# Mutating a helical minibinder against an FCD domain-containing protein

The starting design was a 65-residue minibinder, two helices joined by a loop, that lay across the helices of its target, an FCD domain-containing protein from Limosilactobacillus. All structures and outcomes here were predicted by computer, and none was measured.

Target: MTMNEIINFHGGHYRISLLKSIYRVRNQIEADIIRLAAGRHDEEGLRQAKYALARMANAETEKDRSAEYFNFIHALAMASENDVYPLLVNNFKPIYLTLGRWTCENMRSADFQREGQHLLDLVSAGQAEAAVQDNVNLIRKNYQLLSGQDDLELG

Starting design: NIEEATRAIRLLERLISAIRDMVKELENDEDASDDFIELFKSMLKGLKRILAYVRSEKAKLEAAQ

Co-folded model of the target and the binder:
Amino acid sequence: MTMNEIINFHGGHYRISLLKSIYRVRNQIEADIIRLAAGRHDEEGLRQAKYALARMANAETEKDRSAEYFNFIHALAMASENDVYPLLVNNFKPIYLTLGRWTCENMRSADFQREGQHLLDLVSAGQAEAAVQDNVNLIRKNYQLLSGQDDLELG
Amino acid sequence: NIEEATRAIRLLERLISAIRDMVKELENDEDASDDFIELFKSMLKGLKRILAYVRSEKAKLEAAQ
Repeated sequence: MTMNEIINFHGGHYRISLLKSIYRVRNQIEADIIRLAAGRHDEEGLRQAKYALARMANAETEKDRSAEYFNFIHALAMASENDVYPLLVNNFKPIYLTLGRWTCENMRSADFQREGQHLLDLVSAGQAEAAVQDNVNLIRKNYQLLSGQDDLELG
Repeated sequence: NIEEATRAIRLLERLISAIRDMVKELENDEDASDDFIELFKSMLKGLKRILAYVRSEKAKLEAAQ
């Protein structure tokens, strides 16, 4: 039994609070990454993010799609040009893969890939605050999908 | 640079506190598996290593000023 099944299946208060805490941690890390990546326009990191989305579109399984989504986030971390963020993203890789797979099992893969591309477009255009807000909305949507609630506060 | 290191340290301290609290919650959850608890403990150890690294790099930058 995976963490995602326990949290989603049971819907209990402490299980919902754990899901909230995980998404809050993700937002804290990803908001910084996205803001920096949009401001830096590092060509290599953004190119790798684009490749990850292409591989995600061609992936045959939810496991492979979630792995490519992790690669997308890691590439944005590289594009931030702050070495701490790739280290952080790598440290959280197991939880990213678990949540990504669970999301893909509960959401249409085409929608998931399109949302990643929209985020990348905003980052590539240098629209830092719009990109951060887009990612907040994606995190809240995923939380609502999995929890059935809209009570996630992301700062 | 020094400002980026300082911001990273503050973030890492918040993340360590959050993960520590999650580990406590999981240890009190009869449904949580030992493998899952160890996963979060491993993430906590990793954060502490990253924090030590960033603190060391900040100290080197300060000494070079």

Along binder helix 1, Leu15 rested on target Val25, Ile29 and Leu88, and Ile19 on target Phe92. Helix 2 laid Phe40, Met43, Leu47 and Ile50 over target Ile95, Phe92 and Leu87. At opposite ends, binder Glu4 and Asp29 formed salt bridges with target Arg40 and Arg15. Each trial mutated the incumbent, the best design so far, and was compared with it.

Trial 1. L11Y+F40W+M43S changed both helices. Leu11 had touched target Tyr85, Phe40 target Ile22 and Ile95, and Met43 target Asn91, Phe92 and Ile95. The design ranked far lower, with no reliable binding mode. Crowding by larger rings or lost methionine packing could each have been responsible.

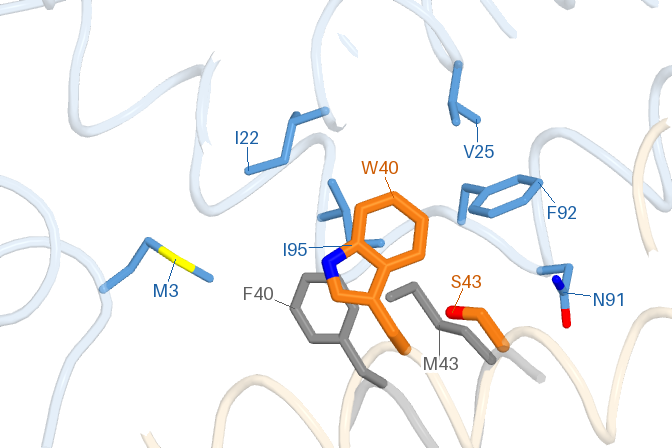
F40W and M43S near target Ile22, Phe92 and Ile95, with old side chains gray, new ones orange and target residues blue. Only one of the repeated predictions is pictured each time, with dashes for its possible hydrogen bonds; the description keeps to bonds found in a majority of the models.

Trial 2. E4N+L11V+F40Q replaced the helix 1 residues touching target Arg40 and Tyr85, and the helix 2 ring on target Ile22 and Ile95. The ranking fell steeply, and the binder's placement became uncertain. Charge and hydrophobic surface were removed together, so their effects could not be separated.

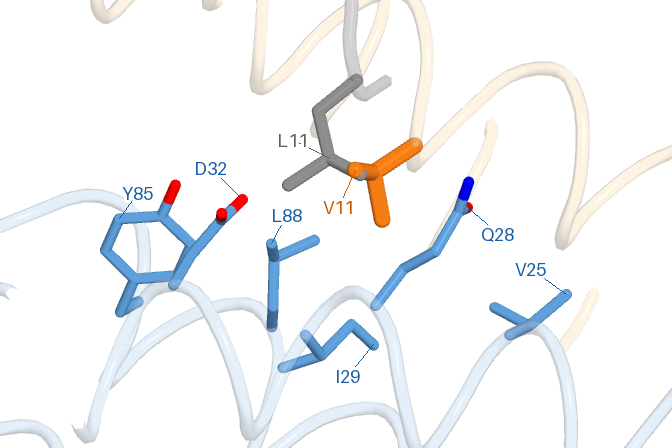
L11V near target Ile29, Tyr85 and Leu88.

Trial 3. D29E lengthened the loop acid paired with target Arg15. It ranked about level, and the incumbent stayed. Glu29 lay against target Tyr14 instead, suggesting that the salt bridge was replaceable.

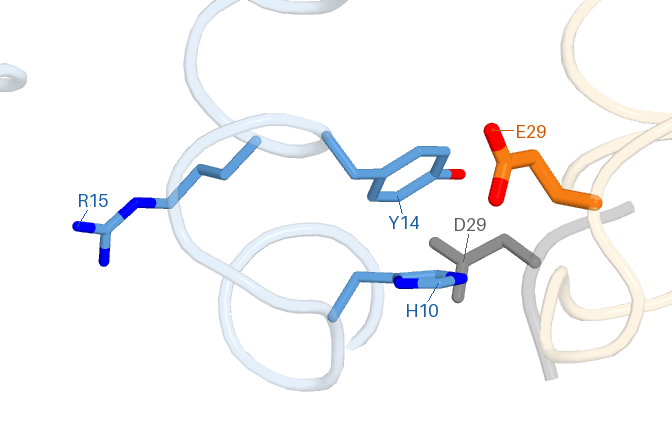
D29E near target His10, Tyr14 and Arg15.

Trial 4. E25L+L26W+L39F replaced Glu25 and Leu26, which met target Ser17 and Leu18 at the end of helix 1, and helix 2's Leu39, which rested on target Pro94. This variant ranked much lower and had no dependable pose. Added bulk or the loss of Glu25's hydrogen-bonding group may have contributed.

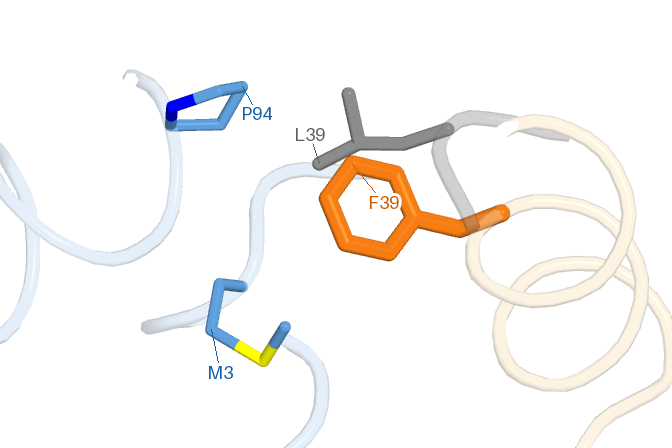
L39F near target Met3 and Pro94.

Trial 5. M22Y+D29N+V54L altered helix 1's contact with target Leu18, Ser21 and Ile22, the loop's bridge to target Arg15, and a helix 2 valine grazing target Val84. A far lower ranking followed, without a trustworthy complex. A rigid tyrosine might fit poorly where flexible methionine had nestled, though it was not tested alone.

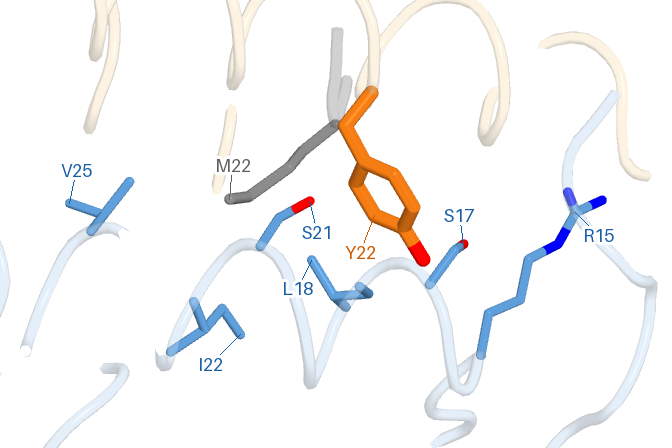
M22Y near target Leu18, Ser21 and Ile22.

Trial 6. D35E changed a helix 2 residue that had no lasting contact with the target. The design ranked higher and became the incumbent. Glu35 made no persistent contact either, so the interface offered no explanation; glutamate's greater preference for helices is one possibility.

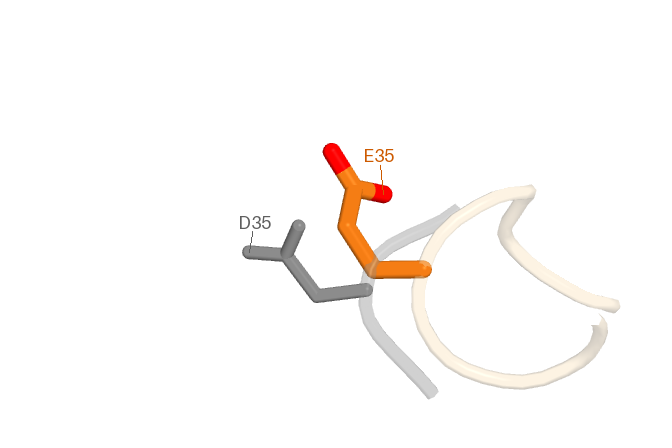
D35E, with no target residue close enough to draw.

Trial 7. L15K+L26E+D29P replaced the helix 1 leucine on target Val25, Ile29 and Leu88, another now just brushing target Leu18, and the loop partner of target Arg15. It ranked far below the incumbent. The binder shifted: Lys15 hydrogen-bonded to target Gln28, Glu26 reached target Asn4, Arg15 and Ser17, and Pro29 held no contact. The new polar bonds apparently could not offset the lost hydrophobic packing and salt bridges.

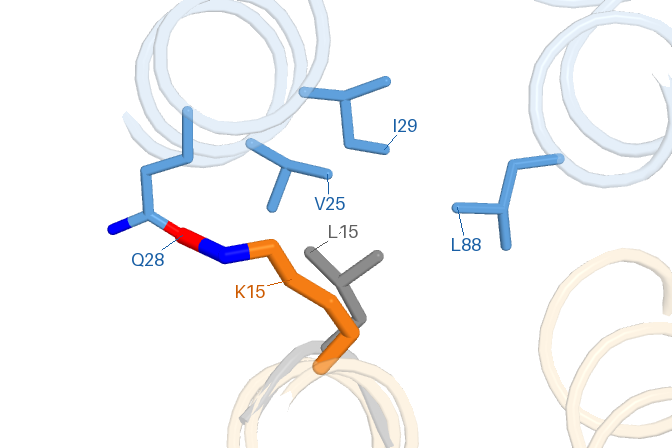
L15K near target Val25, Gln28, Ile29 and Leu88.

Trial 8. E4N, now alone, removed the acid that paired with target Arg40 at the start of helix 1. The result ranked lower. The new asparagine only skimmed target Asn82, and binder Phe40 lost contact with target Leu18. The shorter side chain probably could not reach far enough to hold this end.

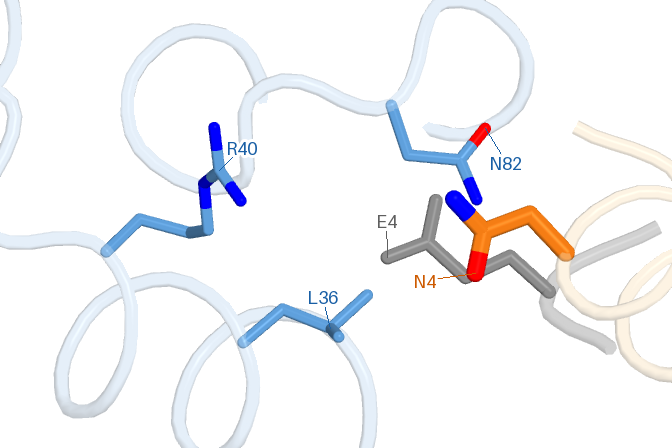
E4N near target Leu36, Arg40 and Asn82.

Trial 9. R7H replaced a helix 1 arginine that had no regular partner on the target. Ranking higher, the variant took over as incumbent. His7 packed against target Asp32 and hydrogen-bonded to it. The compact ring likely held a polar group in place more readily than the long, mobile arginine had.

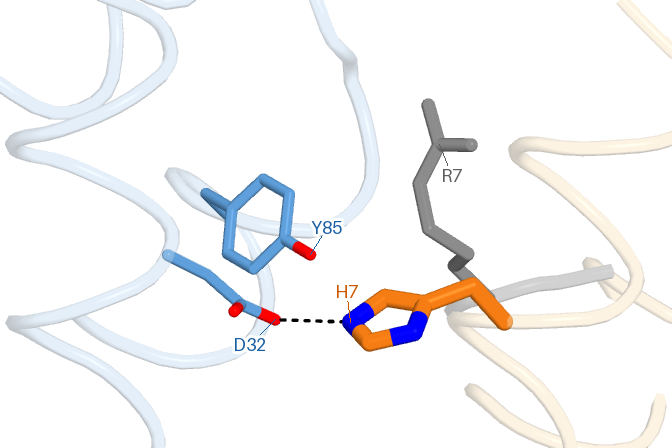
R7H near target Asp32 and Tyr85.

Trial 10. D31E extended another loop acid, which in the incumbent formed a salt bridge with target Arg15. The ranking was essentially unchanged, and the mutation was not kept. Glu31 only brushed target Ile6 and His13, so this bridge seemed to add little.

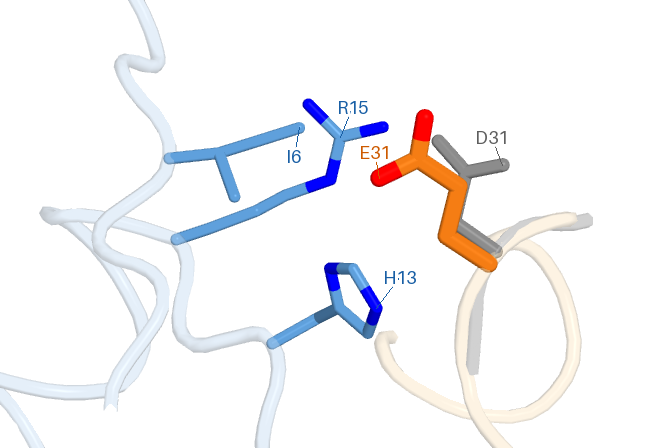
D31E near target Ile6, His13 and Arg15.

Trial 11. L26P exchanged the late helix 1 leucine that lightly touched target Leu18. The design ranked much lower. Pro26 had no stable contact, helix 2 found new partners in target Ile95 and Trp102, and distant binder His7 stopped packing on target Asp32. Proline lacks a backbone amide hydrogen and probably distorted the helix.

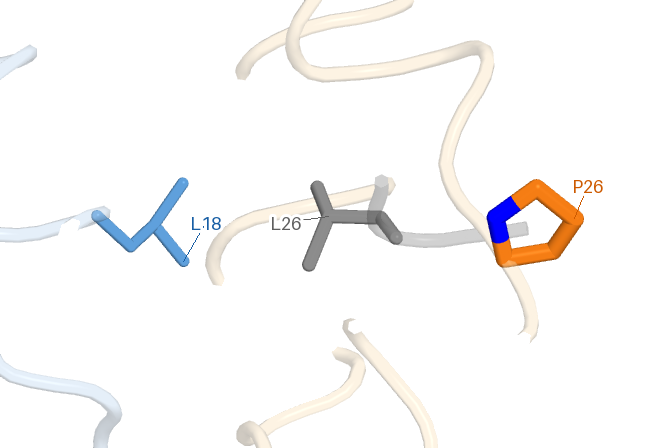
L26P near target Leu18.

Trial 12. L15S shortened the helix 1 side chain seated among target Val25, Ile29 and Leu88. The ranking dropped sharply. Ser15 scarcely reached Val25, although binder Leu11 and Leu12 gained contacts with the other two. A small polar residue presumably left this hydrophobic site unfilled.

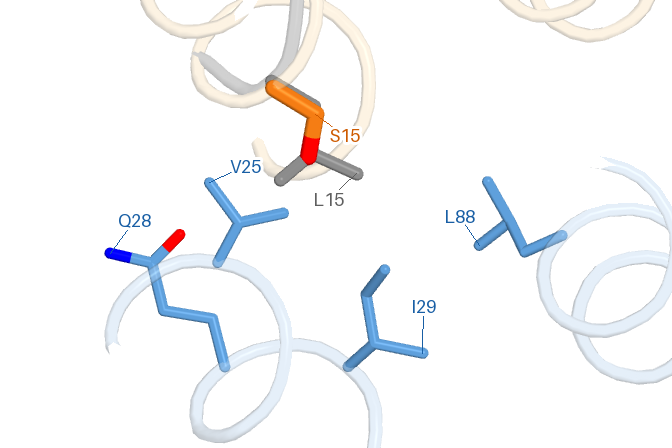
L15S near target Val25, Ile29 and Leu88.

Trial 13. L39W enlarged the helix 2 residue lying on target Pro94. It ranked alongside the incumbent, which was retained. Trp39 packed on target Ile95 while binder Phe40 lost that contact, and binder Met22 and Asp29 also lost partners. There appeared to be room for bulk, but gains and losses may have cancelled.

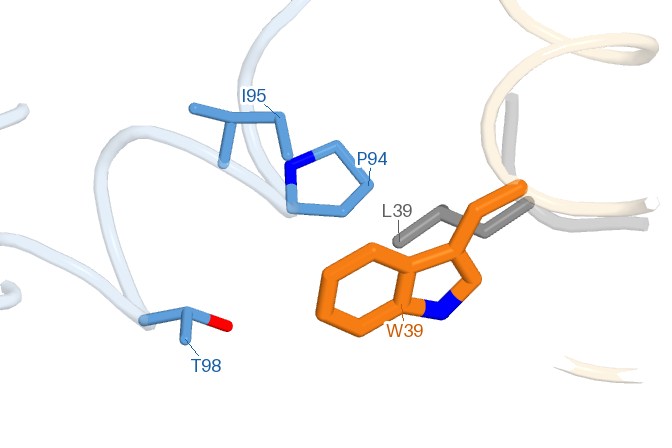
L39W near target Pro94, Ile95 and Thr98.

Trial 14. V54I added a carbon to the helix 2 valine at the fringe of target Val84. The variant ranked lower. Ile54 packed more fully on Val84, so the contacts did not account for the decline.

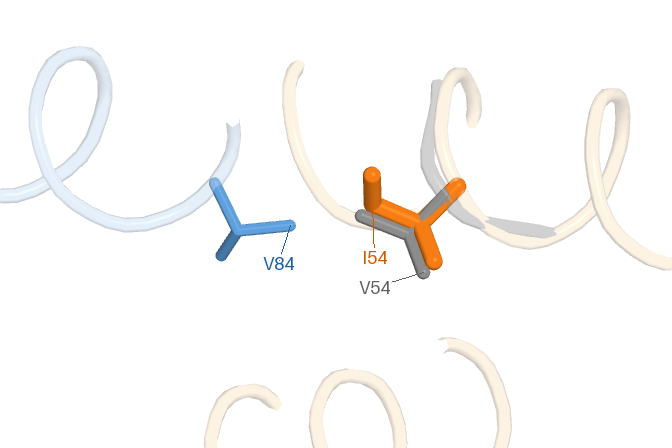
V54I near target Val84.

Trial 15. L15F put a ring in place of the helix 1 leucine on target Val25, Ile29 and Leu88. This ranked far lower. Phe15 kept all three contacts and added target Gln28, but binder His7 no longer packed on target Asp32. With serine also disfavored, the site seemed to require leucine's size and shape as well as hydrophobicity.

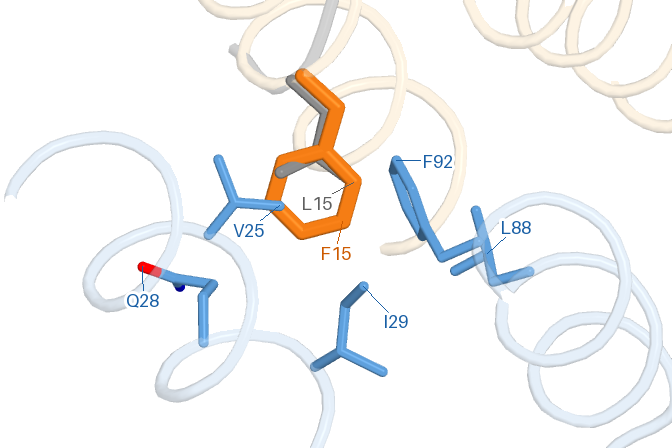
L15F near target Val25, Gln28, Ile29 and Leu88.

Trial 16. A5Q+L12V+D31N changed helix 1's Ala5, which had no consistent contact, Leu12, by now only grazing target Leu88, and loop Asp31, paired with target Arg15. The combination ranked higher and was carried forward. Gln5 hydrogen-bonded to target Asn82, Val12 packed on Leu88, and Asn31 gave up the bridge. Binder Glu4 also gained contacts with target Leu36 and Asn82. Helix 1 may have seated more closely, but no single mutation could be credited.

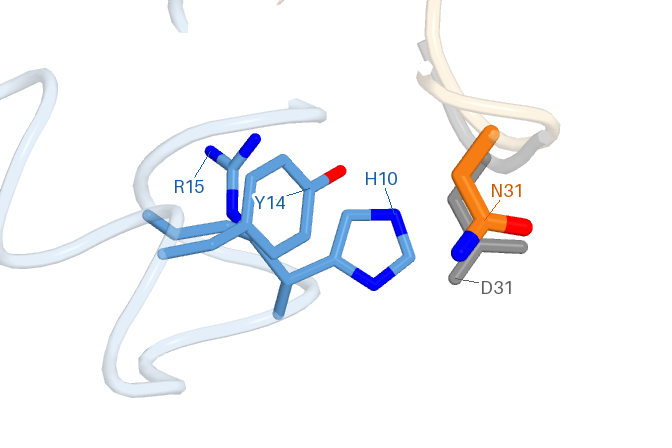
D31N near target His10, Tyr14 and Arg15.

Trial 17. L11D placed an acid in helix 1, where leucine now rested on target Gln28. It ranked below the incumbent. Asp11 hydrogen-bonded to target Tyr85 and, through a backbone contact, Gln28, but sat close to target Asp32, while binder Arg14 lost its bond to Gln28. Repulsion between the acids probably outweighed the new bonds.

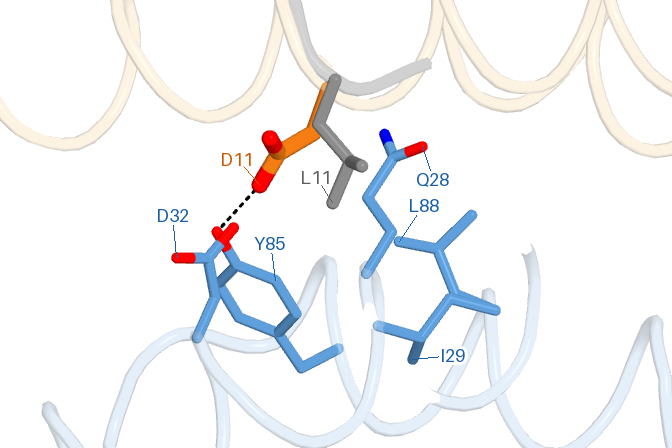
L11D near target Gln28, Asp32 and Tyr85.

Trial 18. E4Y replaced the helix 1 glutamate touching target Leu36, Arg40 and Asn82. The two designs ranked about equally, and the incumbent stood. Tyr4 kept only the Leu36 packing, and binder Gln5 and Val12 lost their contacts. Unlike asparagine, the large ring may have covered enough surface to make up for the salt bridge.

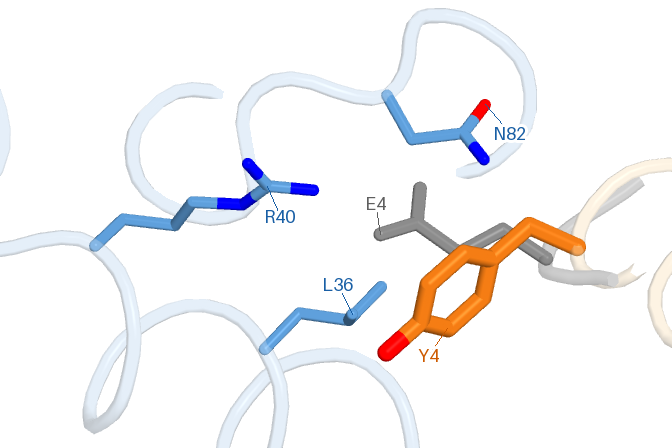
E4Y near target Leu36, Arg40 and Asn82.

The best design overall came from trial 16 and carried A5Q+R7H+L12V+D31N+D35E. It ranked far higher than the start, with a confidently predicted interface.

Final design: NIEEQTHAIRLVERLISAIRDMVKELENDENASDEFIELFKSMLKGLKRILAYVRSEKAKLEAAQ

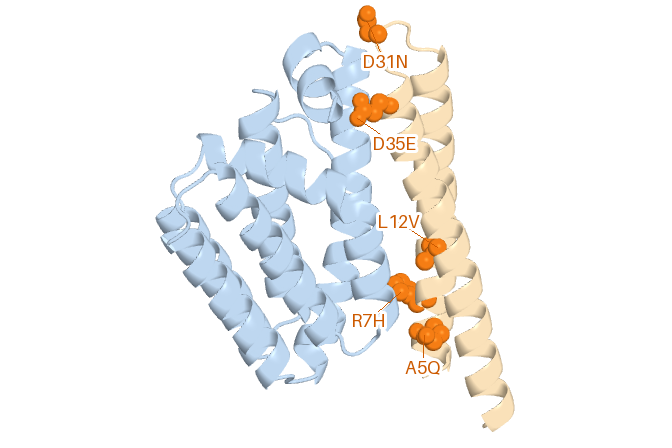
The final complex, with the target pale blue, the binder pale orange and the mutated side chains as orange spheres.

For this target, the predictions favor a hydrophobic center with well-placed polar edges. Binder position 15 was best as leucine, fitted to target Val25, Ile29 and Leu88. Binder Ile19, Met43 and Leu47 covered target Phe92, with Met22, Phe40 and Ile50 extending the nonpolar face, although none of these was tested singly. At the edge, the predictions favor histidine at binder position 7 facing target Asp32, and glutamate or tyrosine at position 4 near target Leu36 and Arg40. Glutamate at 35 helped, as did Gln5, Val12 and Asn31 as a group, while individual loop salt bridges to target Arg15 seemed dispensable. They argue against small polar or aromatic residues at binder position 15, proline at 26, aspartate at 11, asparagine at 4 and isoleucine at 54.